# Nanobody variants against a regulator of ribonuclease activity B domain

The target is a regulator of ribonuclease activity B domain-containing protein from Pseudomonadota.

Target sequence: MNARHTHDQDWPADADGDVFRRMQEDGFDFATPASIDFNVDFAEWPPSGELLSALAQRFNQVEVHEPDEYRGYISFIVSERVTYELVMSIQRLVSELAAPYGGICESWGVMQQP

Starting nanobody, numbered sequentially rather than by an antibody scheme: EVQLVESGGGLVQPGGSLRLSCAASGFTISSYTSSWVRQAPGKGLEWIGRIWDDRVFRYNPSLKSLVTISRDNSKNTLYLQMNSLRAEDTATYYCARSEGHSWYLAYWGQGTTVTVSS

Backbone model:
């Protein structure tokens, strides 16, 4: 029943819902697909090759960002209309895939115009 | 009111270095994720990197050997150090602040222009 994208002001009272409310206040165009950037963080580096293969089968533009003076991470892009349901479902799916390998997907973003 | 003001842009020769500053007011810069983003003439936005903890930085891999992001919390200021500049680094450079767990850039500076030319 909740497969549909939503862009009303009834987003959940959580951190991601707060972001969607701010995007609406700023006039973000929810109707036009955007490049949604997701990050997968790891407690220990490196992530397994098995996880990398699984992500590459599901997502385009999967990139490994090696640690330097900072923790490493994996990024990937989803080109879709931005909805709370999409963001949460992708983060949940990828966190489930990454959990056996110590990974979690809990951060995302979109590029905007200044 | 939240404001971000970039400075330090200008003309620099290829191979040169430049440090950009972003002075924040209306919020404590160490309490939020902050980003550097650039836009070359006629091109889309390109993220450079972001910082959300004094110990954690993330860089665009295409630029990571050329740039260093730092923050001085006592001056409420973000910095972008750029080295080995080339003509393709000519752009307007923006700092921005995100909201929540995302890096949706909610607040932007006016930008500072860097021109890399002989």
């Amino acid at each position: 029943m909740n497969a549909r994208h939503t862009h009303d002001q009834d987003w959940p009272a959580d951190a991601d819902g707060d972001v969607f409310r701010r995007m609406q206040e700023d006039g973000f165009d929810f109707a036009t697909p955007a490049s949604i950037d997701f990050n997968v963080d790891f407690a220990e580096w490196p992530p397994s090759g098995e996880l990398l293969s699984a992500l590459a089968q599901r997502f385009n533009q999967v990139e490994v960002h090696e640690p330097d003076e900072y923790r490493g991470y994996i990024s990937f892009i989803v080109s879709e209309r931005v909805t709370y349901e999409l963001v949460m479902s992708i983060q949940r799916l990828v966190s489930e895939l990454a959990a056996p390998y110590g990974g979690i997907c809990e951060s995302w973003g979109v590029m905007q115009q200044p | 009111e939240v404001q971000l003001v970039e400075s330090g842009g200008g003309l620099v020769q290829p191979g040169g270095s430049l440090r950009l500053s972003c002075a924040a007011s209306g919020f404590t810069i160490s309490s939020y994720t902050s980003s550097w983003v650039r836009q070359a003439p006629g091109k889309g936005l390109e993220w450079i990197g972001r910082i959300w903890d004094d110990r954690v930085f993330r860089y665009n891999p295409s630029l990571k050997s050329l740039v260093t992001i730092s923050r001085d919390n006592s001056k409420n200021t973000l910095y972008l150090q750029m080295n080995s500049l080339r003509a393709e680094d000519t752009a307007t450079y923006y700092c921005a602040r995100s909201e929540g767990h995302s890096w949706y850039l909610a607040y932007w500076g006016q930008g500072t222009t860097v021109t890399v030319s002989s």

All structures and binding outcomes here are computed predictions, not laboratory measurements.

## Step 1: p.Trp103Phe

Binder Trp103, in CDR3, lies against target Asp37, Asn39 and Ser107 through Gly109, pairing its backbone with that of target Trp108. With the change to phenylalanine, the predicted interaction is essentially undisturbed, so the starting nanobody remains the parent sequence, the best design so far.

Phe103 loses Asp37 but keeps the other contacts, suggesting that a smaller aromatic ring suffices. Elsewhere, binder Glu99 gains a salt bridge to target Arg22, while the framework loses some packing on the target's C-terminal tail.

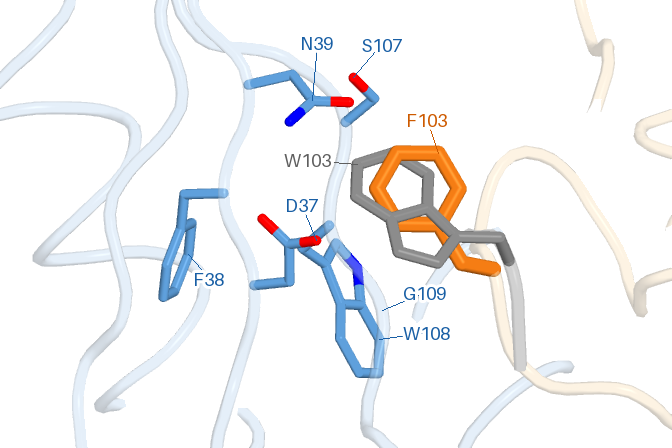
The p.Trp103Phe site, with the old side chain gray, the new one orange, and target residues including Asp37, Asn39 and Trp108 blue. Throughout, dashed lines are the polar contacts of just the one model drawn; the discussion ignores those that don't recur across predictions.

## Step 2: p.Tyr107Glu

Tyr107 in CDR3 rests against target Arg22, a helix residue, and hydrogen-bonds to it. Applied to the parent sequence, glutamate here favors predicted binding and is carried forward.

Glu107 forms a salt bridge with Arg22, as does binder Glu99. The positive guanidinium group is probably better matched by carboxylates than by a neutral phenol.

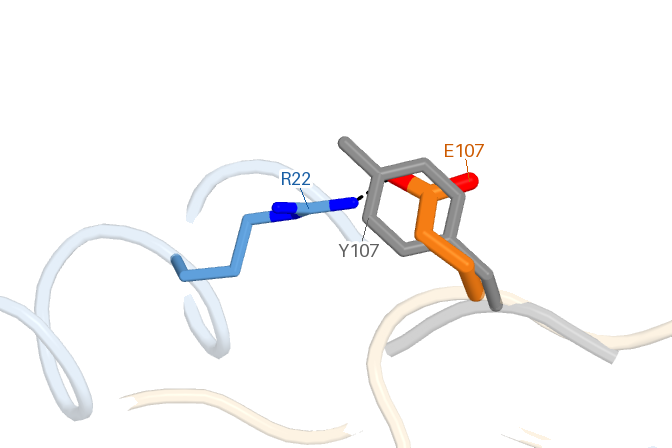
The p.Tyr107Glu change beside target Arg22.

## Step 3: p.Arg50Ala + p.Trp103Val

In the new parent, Arg50 of CDR2 hydrogen-bonds to target Asn39, while binder Trp103 covers target Asp37 through Asn39 and Ser107 through Gly109. The model's output for the pair is severely impaired binding, and neither change is kept.

There is no reliable pose to inspect. Both changes remove atoms near Asn39 and may hollow out that patch, but this step cannot separate their effects.

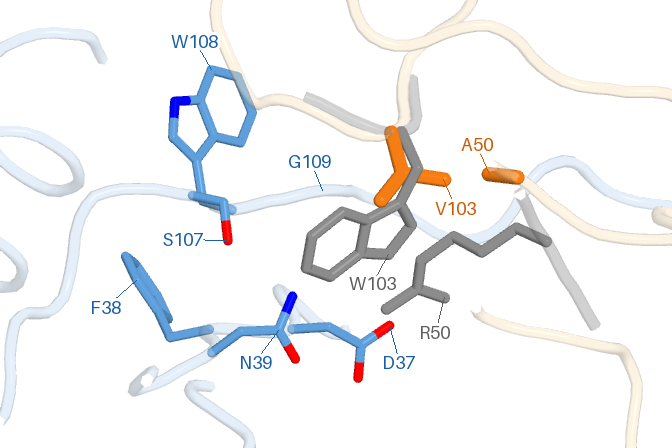
The p.Arg50Ala + p.Trp103Val pair with target Asp37 through Asn39 and Ser107 through Gly109.

## Step 4: p.Phe57Trp + p.Glu99Gly

Phe57 in CDR2 leans on target Tyr70, and Glu99 in CDR3 pairs with target Arg22. Due to these changes, the predicted interaction is badly undermined, and the parent stands.

The nanobody cannot be placed with confidence. Glycine removes a charge and may loosen CDR3, while tryptophan may crowd Tyr70; either could be responsible.

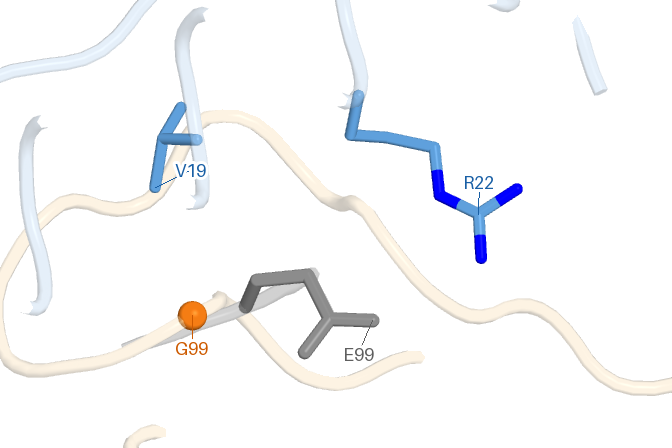
The p.Glu99Gly change with target Val19 and Arg22.

## Step 5: p.Tyr104Glu

Tyr104 in CDR3 lies along the target helix at Val19, Arg22 and Met23, hydrogen-bonds to Asp26 and also touches target Gln112. Applied to the parent sequence, glutamate strongly disfavors modelled binding and is dropped.

No dependable complex emerges. Although Arg22 is close, a carboxylate probably suits neither the nonpolar Val19 and Met23 nor the acidic Asp26.

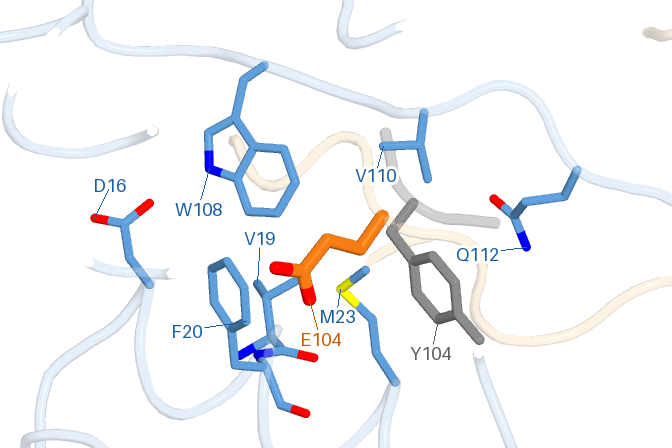
The p.Tyr104Glu variant laid onto the parent's pose, with target residues including Val19, Met23 and Gln112.

## Step 6: p.Tyr104Val

Valine now replaces the same binder tyrosine, which spans target Val19, Met23 and Asp26. The model returns greatly impaired binding, so Tyr104 stays.

The pose is again uncertain. Hydrophobicity alone seems insufficient: valine is short, branches near the backbone and has no hydroxyl to offer Asp26.

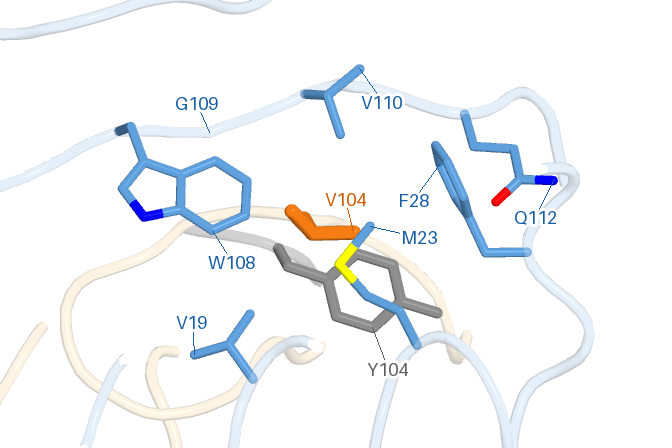
The p.Tyr104Val change among target residues including Val19, Met23, Phe28 and Val110.

## Step 7: p.Phe57Tyr + p.Ser102Trp

Binder Phe57 contacts target Tyr70, and Ser102 in CDR3 sits against target Val19 and Trp108. Due to this pair, the computed interaction is heavily undermined, and both changes are discarded.

Without a trustworthy pose, I can only suspect that an indole is too large for the serine's space. The added hydroxyl at position 57 is not tested alone and could also contribute.

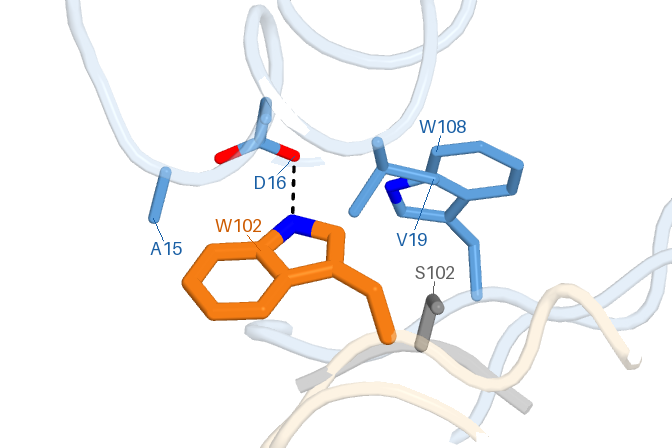
The p.Ser102Trp change with target Ala15, Asp16, Val19 and Trp108.

## Step 8: p.Arg58Ser

Arg58 in CDR2 reaches across the target's strands, making a salt bridge to Asp41, a hydrogen bond to Asn39 and a packing contact with Tyr73. Applied to the parent sequence, serine disfavors predicted binding and is not retained.

Ser58 only grazes Tyr73, and binder Arg50 also loses its bond to Asn39. New packing between binder Val56 and target Arg71 apparently cannot make up for arginine's charge and reach.

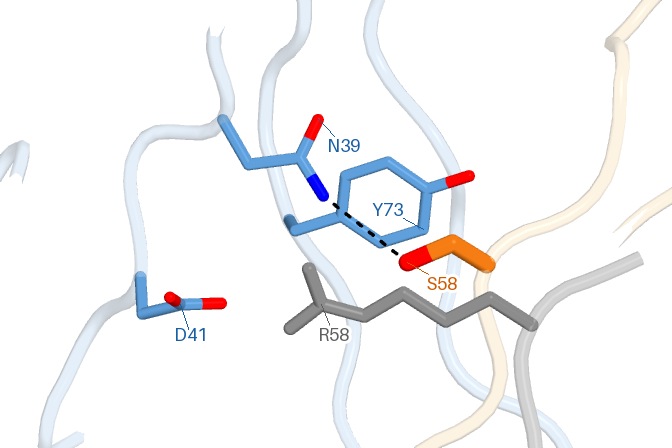
The p.Arg58Ser change facing target Asn39, Asp41 and Tyr73.

## Step 9: p.Arg55Phe

Arg55 in CDR2 merely brushes target Glu69 and Tyr70. The model's output for phenylalanine is essentially unaltered binding, and the parent sequence stays as it is.

Phe55 makes similarly faint contact with Tyr70, which suggests a peripheral side chain. Some framework contacts with target Gln112 through Pro114 disappear at no evident cost.

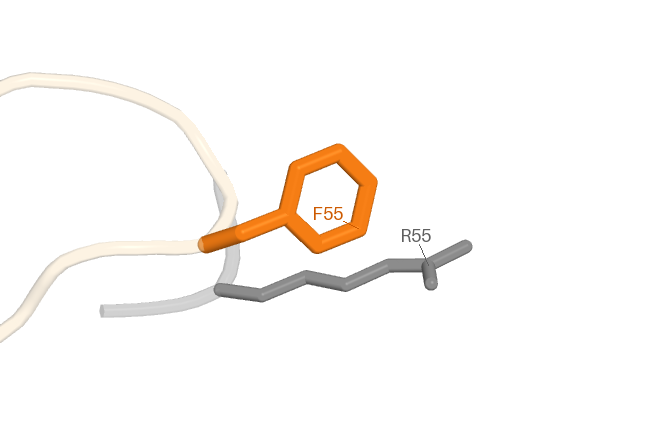
The p.Arg55Phe change, with no target residue near enough to draw.

## Step 10: p.Trp103Ser

Serine replaces the binder's large indole over target Asp37 through Asn39 and Ser107 through Gly109. Due to this change, the modelled interaction is severely undermined, and serine is set aside.

The prediction offers no credible pose. Serine could in principle make the same backbone hydrogen bond, so the likelier loss is the ring's broad packing surface.

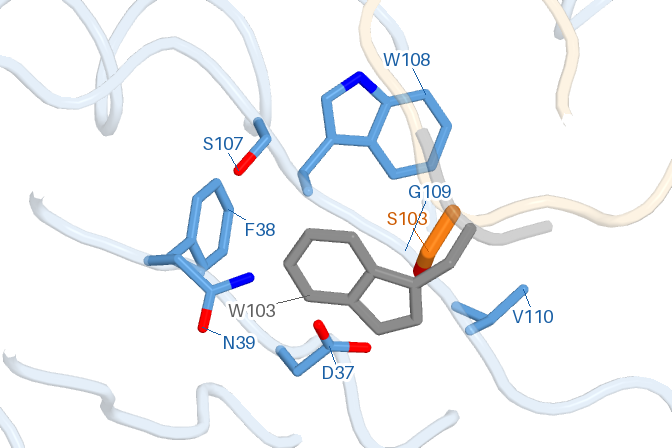
The p.Trp103Ser change with target Asp37 through Asn39 and Ser107 through Val110.

## Step 11: p.Arg58Phe

Binder Arg58, the partner of target Asn39, Asp41 and Tyr73, becomes aromatic. Applied to the parent sequence, this sharply disfavors predicted binding, and arginine is retained.

Unlike the serine variant, this one has no reliable placement. Phenylalanine may add a second penalty to the lost salt bridge by pushing a rigid, nonpolar ring against polar groups.

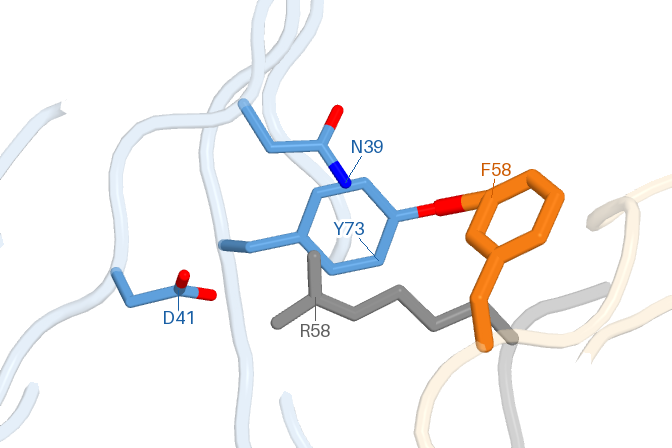
The p.Arg58Phe change beside target Asn39, Asp41 and Tyr73.

## Step 12: p.Arg58Ala

Alanine trims binder Arg58 to a methyl, removing the group that engages target Asn39 and Asp41. The model reports impaired binding, and the parent is unchanged.

Ala58 still touches target Tyr73, and binder Asp53 and Val56 pick up target Arg71, but binder Arg50 lets go of Asn39. As with serine, a small residue seems to be accommodated without replacing the salt bridge to Asp41.

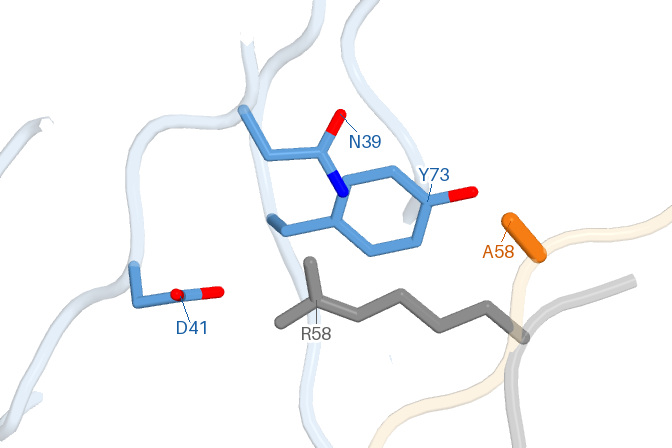
The p.Arg58Ala change with target Asn39, Asp41 and Tyr73.

## Step 13: p.Glu107His

Histidine takes the place of binder Glu107, which is salt-bridged to target Arg22. Due to the change, the predicted interaction is undermined, so glutamate stays.

His107 hardly contacts Arg22, although binder Arg50 gains a salt bridge to target Asp37. With both tyrosine and the mostly neutral histidine ranking below glutamate, negative charge looks like the useful property here.

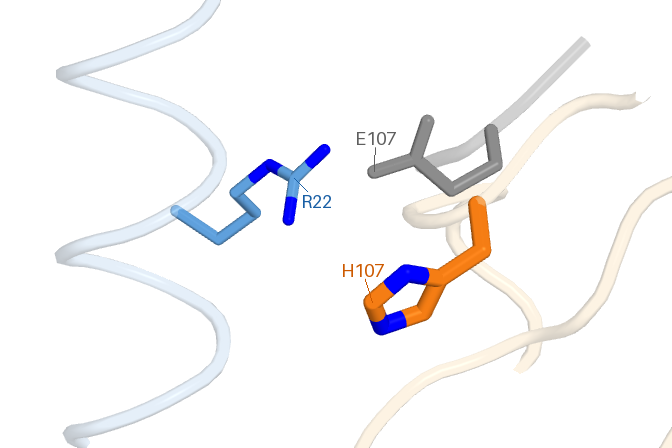
The p.Glu107His change next to target Arg22.

## Step 14: p.Trp103Val

Binder Trp103, spread over the target patch around Asn39 and Trp108, becomes valine, this time with binder Arg50 intact. Applied to the parent sequence, the change strongly disfavors computed binding and is dropped.

No convincing pose results. Valine alone is thus enough for a loss like that in step 3, probably because it cannot cover the surface a ring does. The effect of p.Arg50Ala remains unknown.

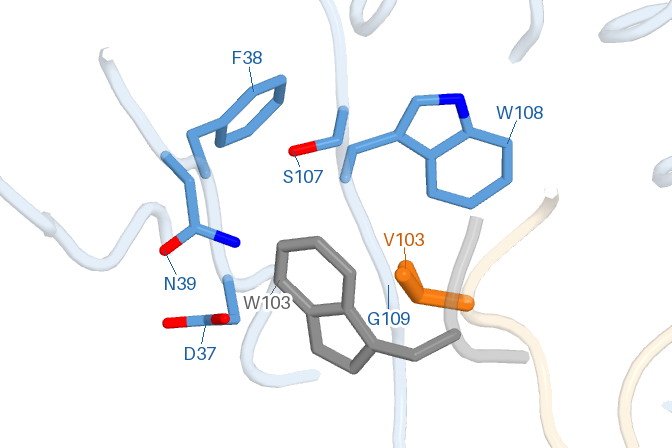
The p.Trp103Val change against target Asp37 through Asn39 and Ser107 through Gly109.

## Step 15: p.Tyr104Leu + p.Ala106Gln

Both CDR3 residues face the target helix: Tyr104 contacts Val19, Arg22, Met23 and Asp26, while Ala106 nestles against Arg22 and hydrogen-bonds to it through the backbone. The model gives markedly impaired binding for the pair, and neither is kept.

The geometry is too uncertain to read. Leucine lacks tyrosine's ring and hydroxyl, and glutamine may crowd Arg22, but their shares cannot be assigned.

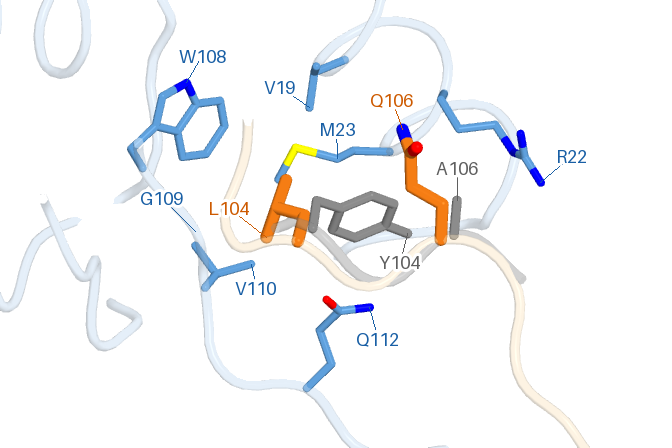
The p.Tyr104Leu + p.Ala106Gln variant laid onto the parent's pose, with target residues including Val19, Arg22 and Met23.

## Step 16: p.Arg55Gly + p.Phe57Arg

In CDR2, Arg55 skims the target loop at Glu69 and Tyr70, and Phe57 rests on Tyr70. Due to these changes, the predicted interaction is greatly reinforced, and both enter the parent sequence.

Arg57 keeps the packing on Tyr70 and adds a hydrogen bond, while Gly55 scarcely touches it. Binder Val56 now meets Tyr70 too. Farther away, binder Trp103 gains a hydrogen bond to target Asp37 and loses target Phe38, and binder Arg50 releases target Asn39.

Arginine can both lie flat on a ring and donate hydrogen bonds, and glycine may help the loop settle. Neither change is tested alone, so the credit belongs to the pair.

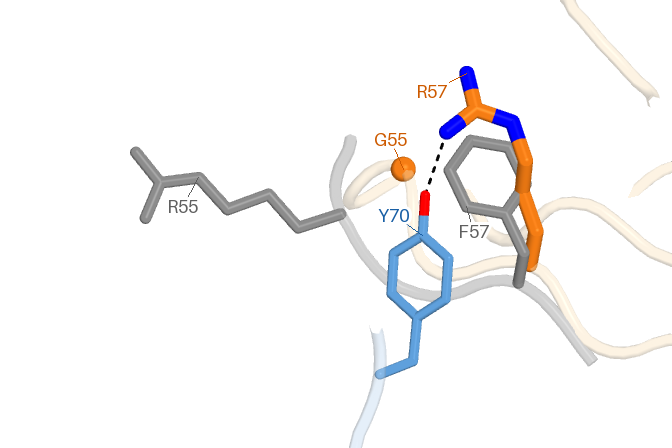
The p.Arg55Gly + p.Phe57Arg pair with target Tyr70.

## Step 17: p.Trp103Val + p.Leu105Gly

Binder Trp103 now hydrogen-bonds to target Asp37 as well as packing around it, and the backbone of Leu105 in CDR3 bonds to target Gln112. Applied to the parent sequence, the pair heavily disfavors predicted binding and is discarded.

The model finds no secure arrangement. Valine at 103 could explain this by itself, as in step 14, so we learn little about Leu105.

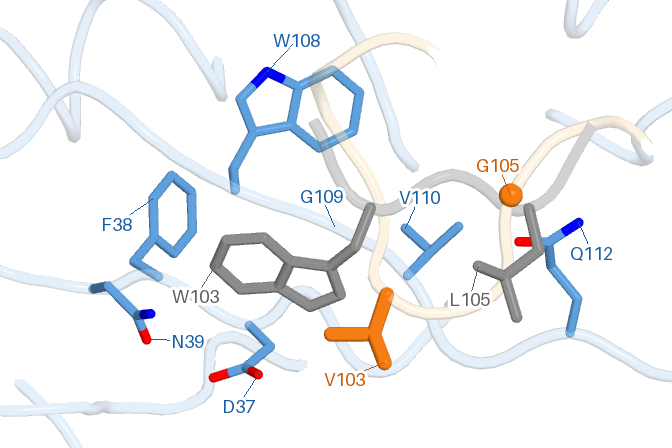
The p.Trp103Val + p.Leu105Gly variant laid onto the parent's pose, with target residues including Asp37, Trp108 and Gln112.

## Step 18: p.Trp103Phe

Phenylalanine again replaces binder Trp103, which in this parent bonds to target Asp37 and covers target Asn39 and Ser107 through Gly109. The model's output is improved binding, and the change is carried forward.

Phe103 gives up Asp37 but retains the other packing and the backbone bond to target Trp108. Binder Lys64 gains contact with target Asp68, and binder Tyr104 with target Val110, while Tyr104 and its CDR3 neighbor Ser102 shed some other packing.

The same change is neutral in step 1, so its value appears to depend on the intervening changes. The smaller ring may allow slightly better seating in this background.

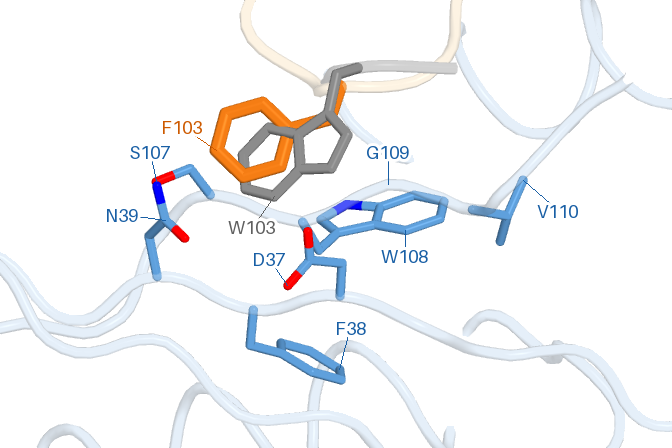
The p.Trp103Phe change with target Asp37 through Asn39 and Ser107 through Val110.

## Step 19: p.Thr33Ile

Thr33 in CDR1 has no persistent contact with the target. Due to the change to isoleucine, the predicted interaction is reinforced, and Ile33 is kept.

It makes no steady target contact either, so the contacts do not explain the gain.

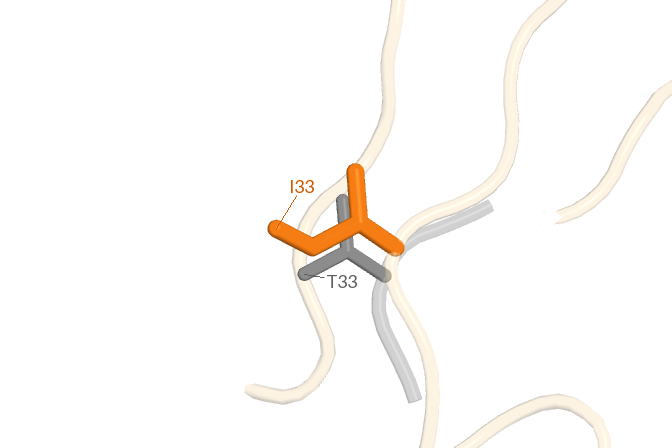
The p.Thr33Ile change, with no target residue close enough to show.

## What the target wants from a binder

The best design carries p.Thr33Ile + p.Arg55Gly + p.Phe57Arg + p.Trp103Phe + p.Tyr107Glu. It ranks far above the start in predicted binding, with a confidently modelled interface.

Final sequence: EVQLVESGGGLVQPGGSLRLSCAASGFTISSYISSWVRQAPGKGLEWIGRIWDDGVRRYNPSLKSLVTISRDNSKNTLYLQMNSLRAEDTATYYCARSEGHSFYLAEWGQGTTVTVSS

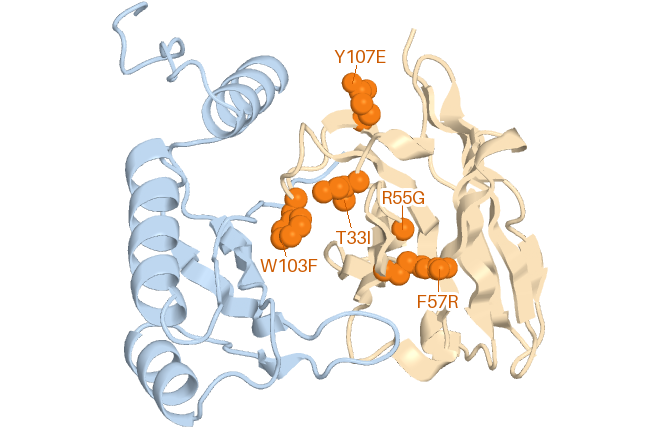
The whole final complex, with the target pale blue, the binder pale orange, and side chains that differ from the start as orange spheres.

The predictions favor two aromatic anchors in CDR3. Position 103 takes a ring over target Asn39 and Ser107 through Gly109, with phenylalanine preferred to tryptophan in the later background. Position 104 does best as tyrosine, packing against target Val19 and Met23 while hydrogen-bonding to Asp26.

Around these anchors, the predictions favor complementary charges: binder Glu107, alongside Glu99, at target Arg22, and binder Arg58 at target Asp41. They also favor binder Gly55 and Arg57 together near target Tyr70, and binder Ile33 for reasons that remain unclear. Framework residues, including Leu45 and Tyr94, hold the target's tail from Met111 to Pro114 in the model, but are not varied.

The predictions argue against valine or serine at binder position 103, glutamate or valine at 104, and loss of the charge at 58 or 107. Larger residues at 102 and 106 also deserve caution, though that evidence comes only from paired changes.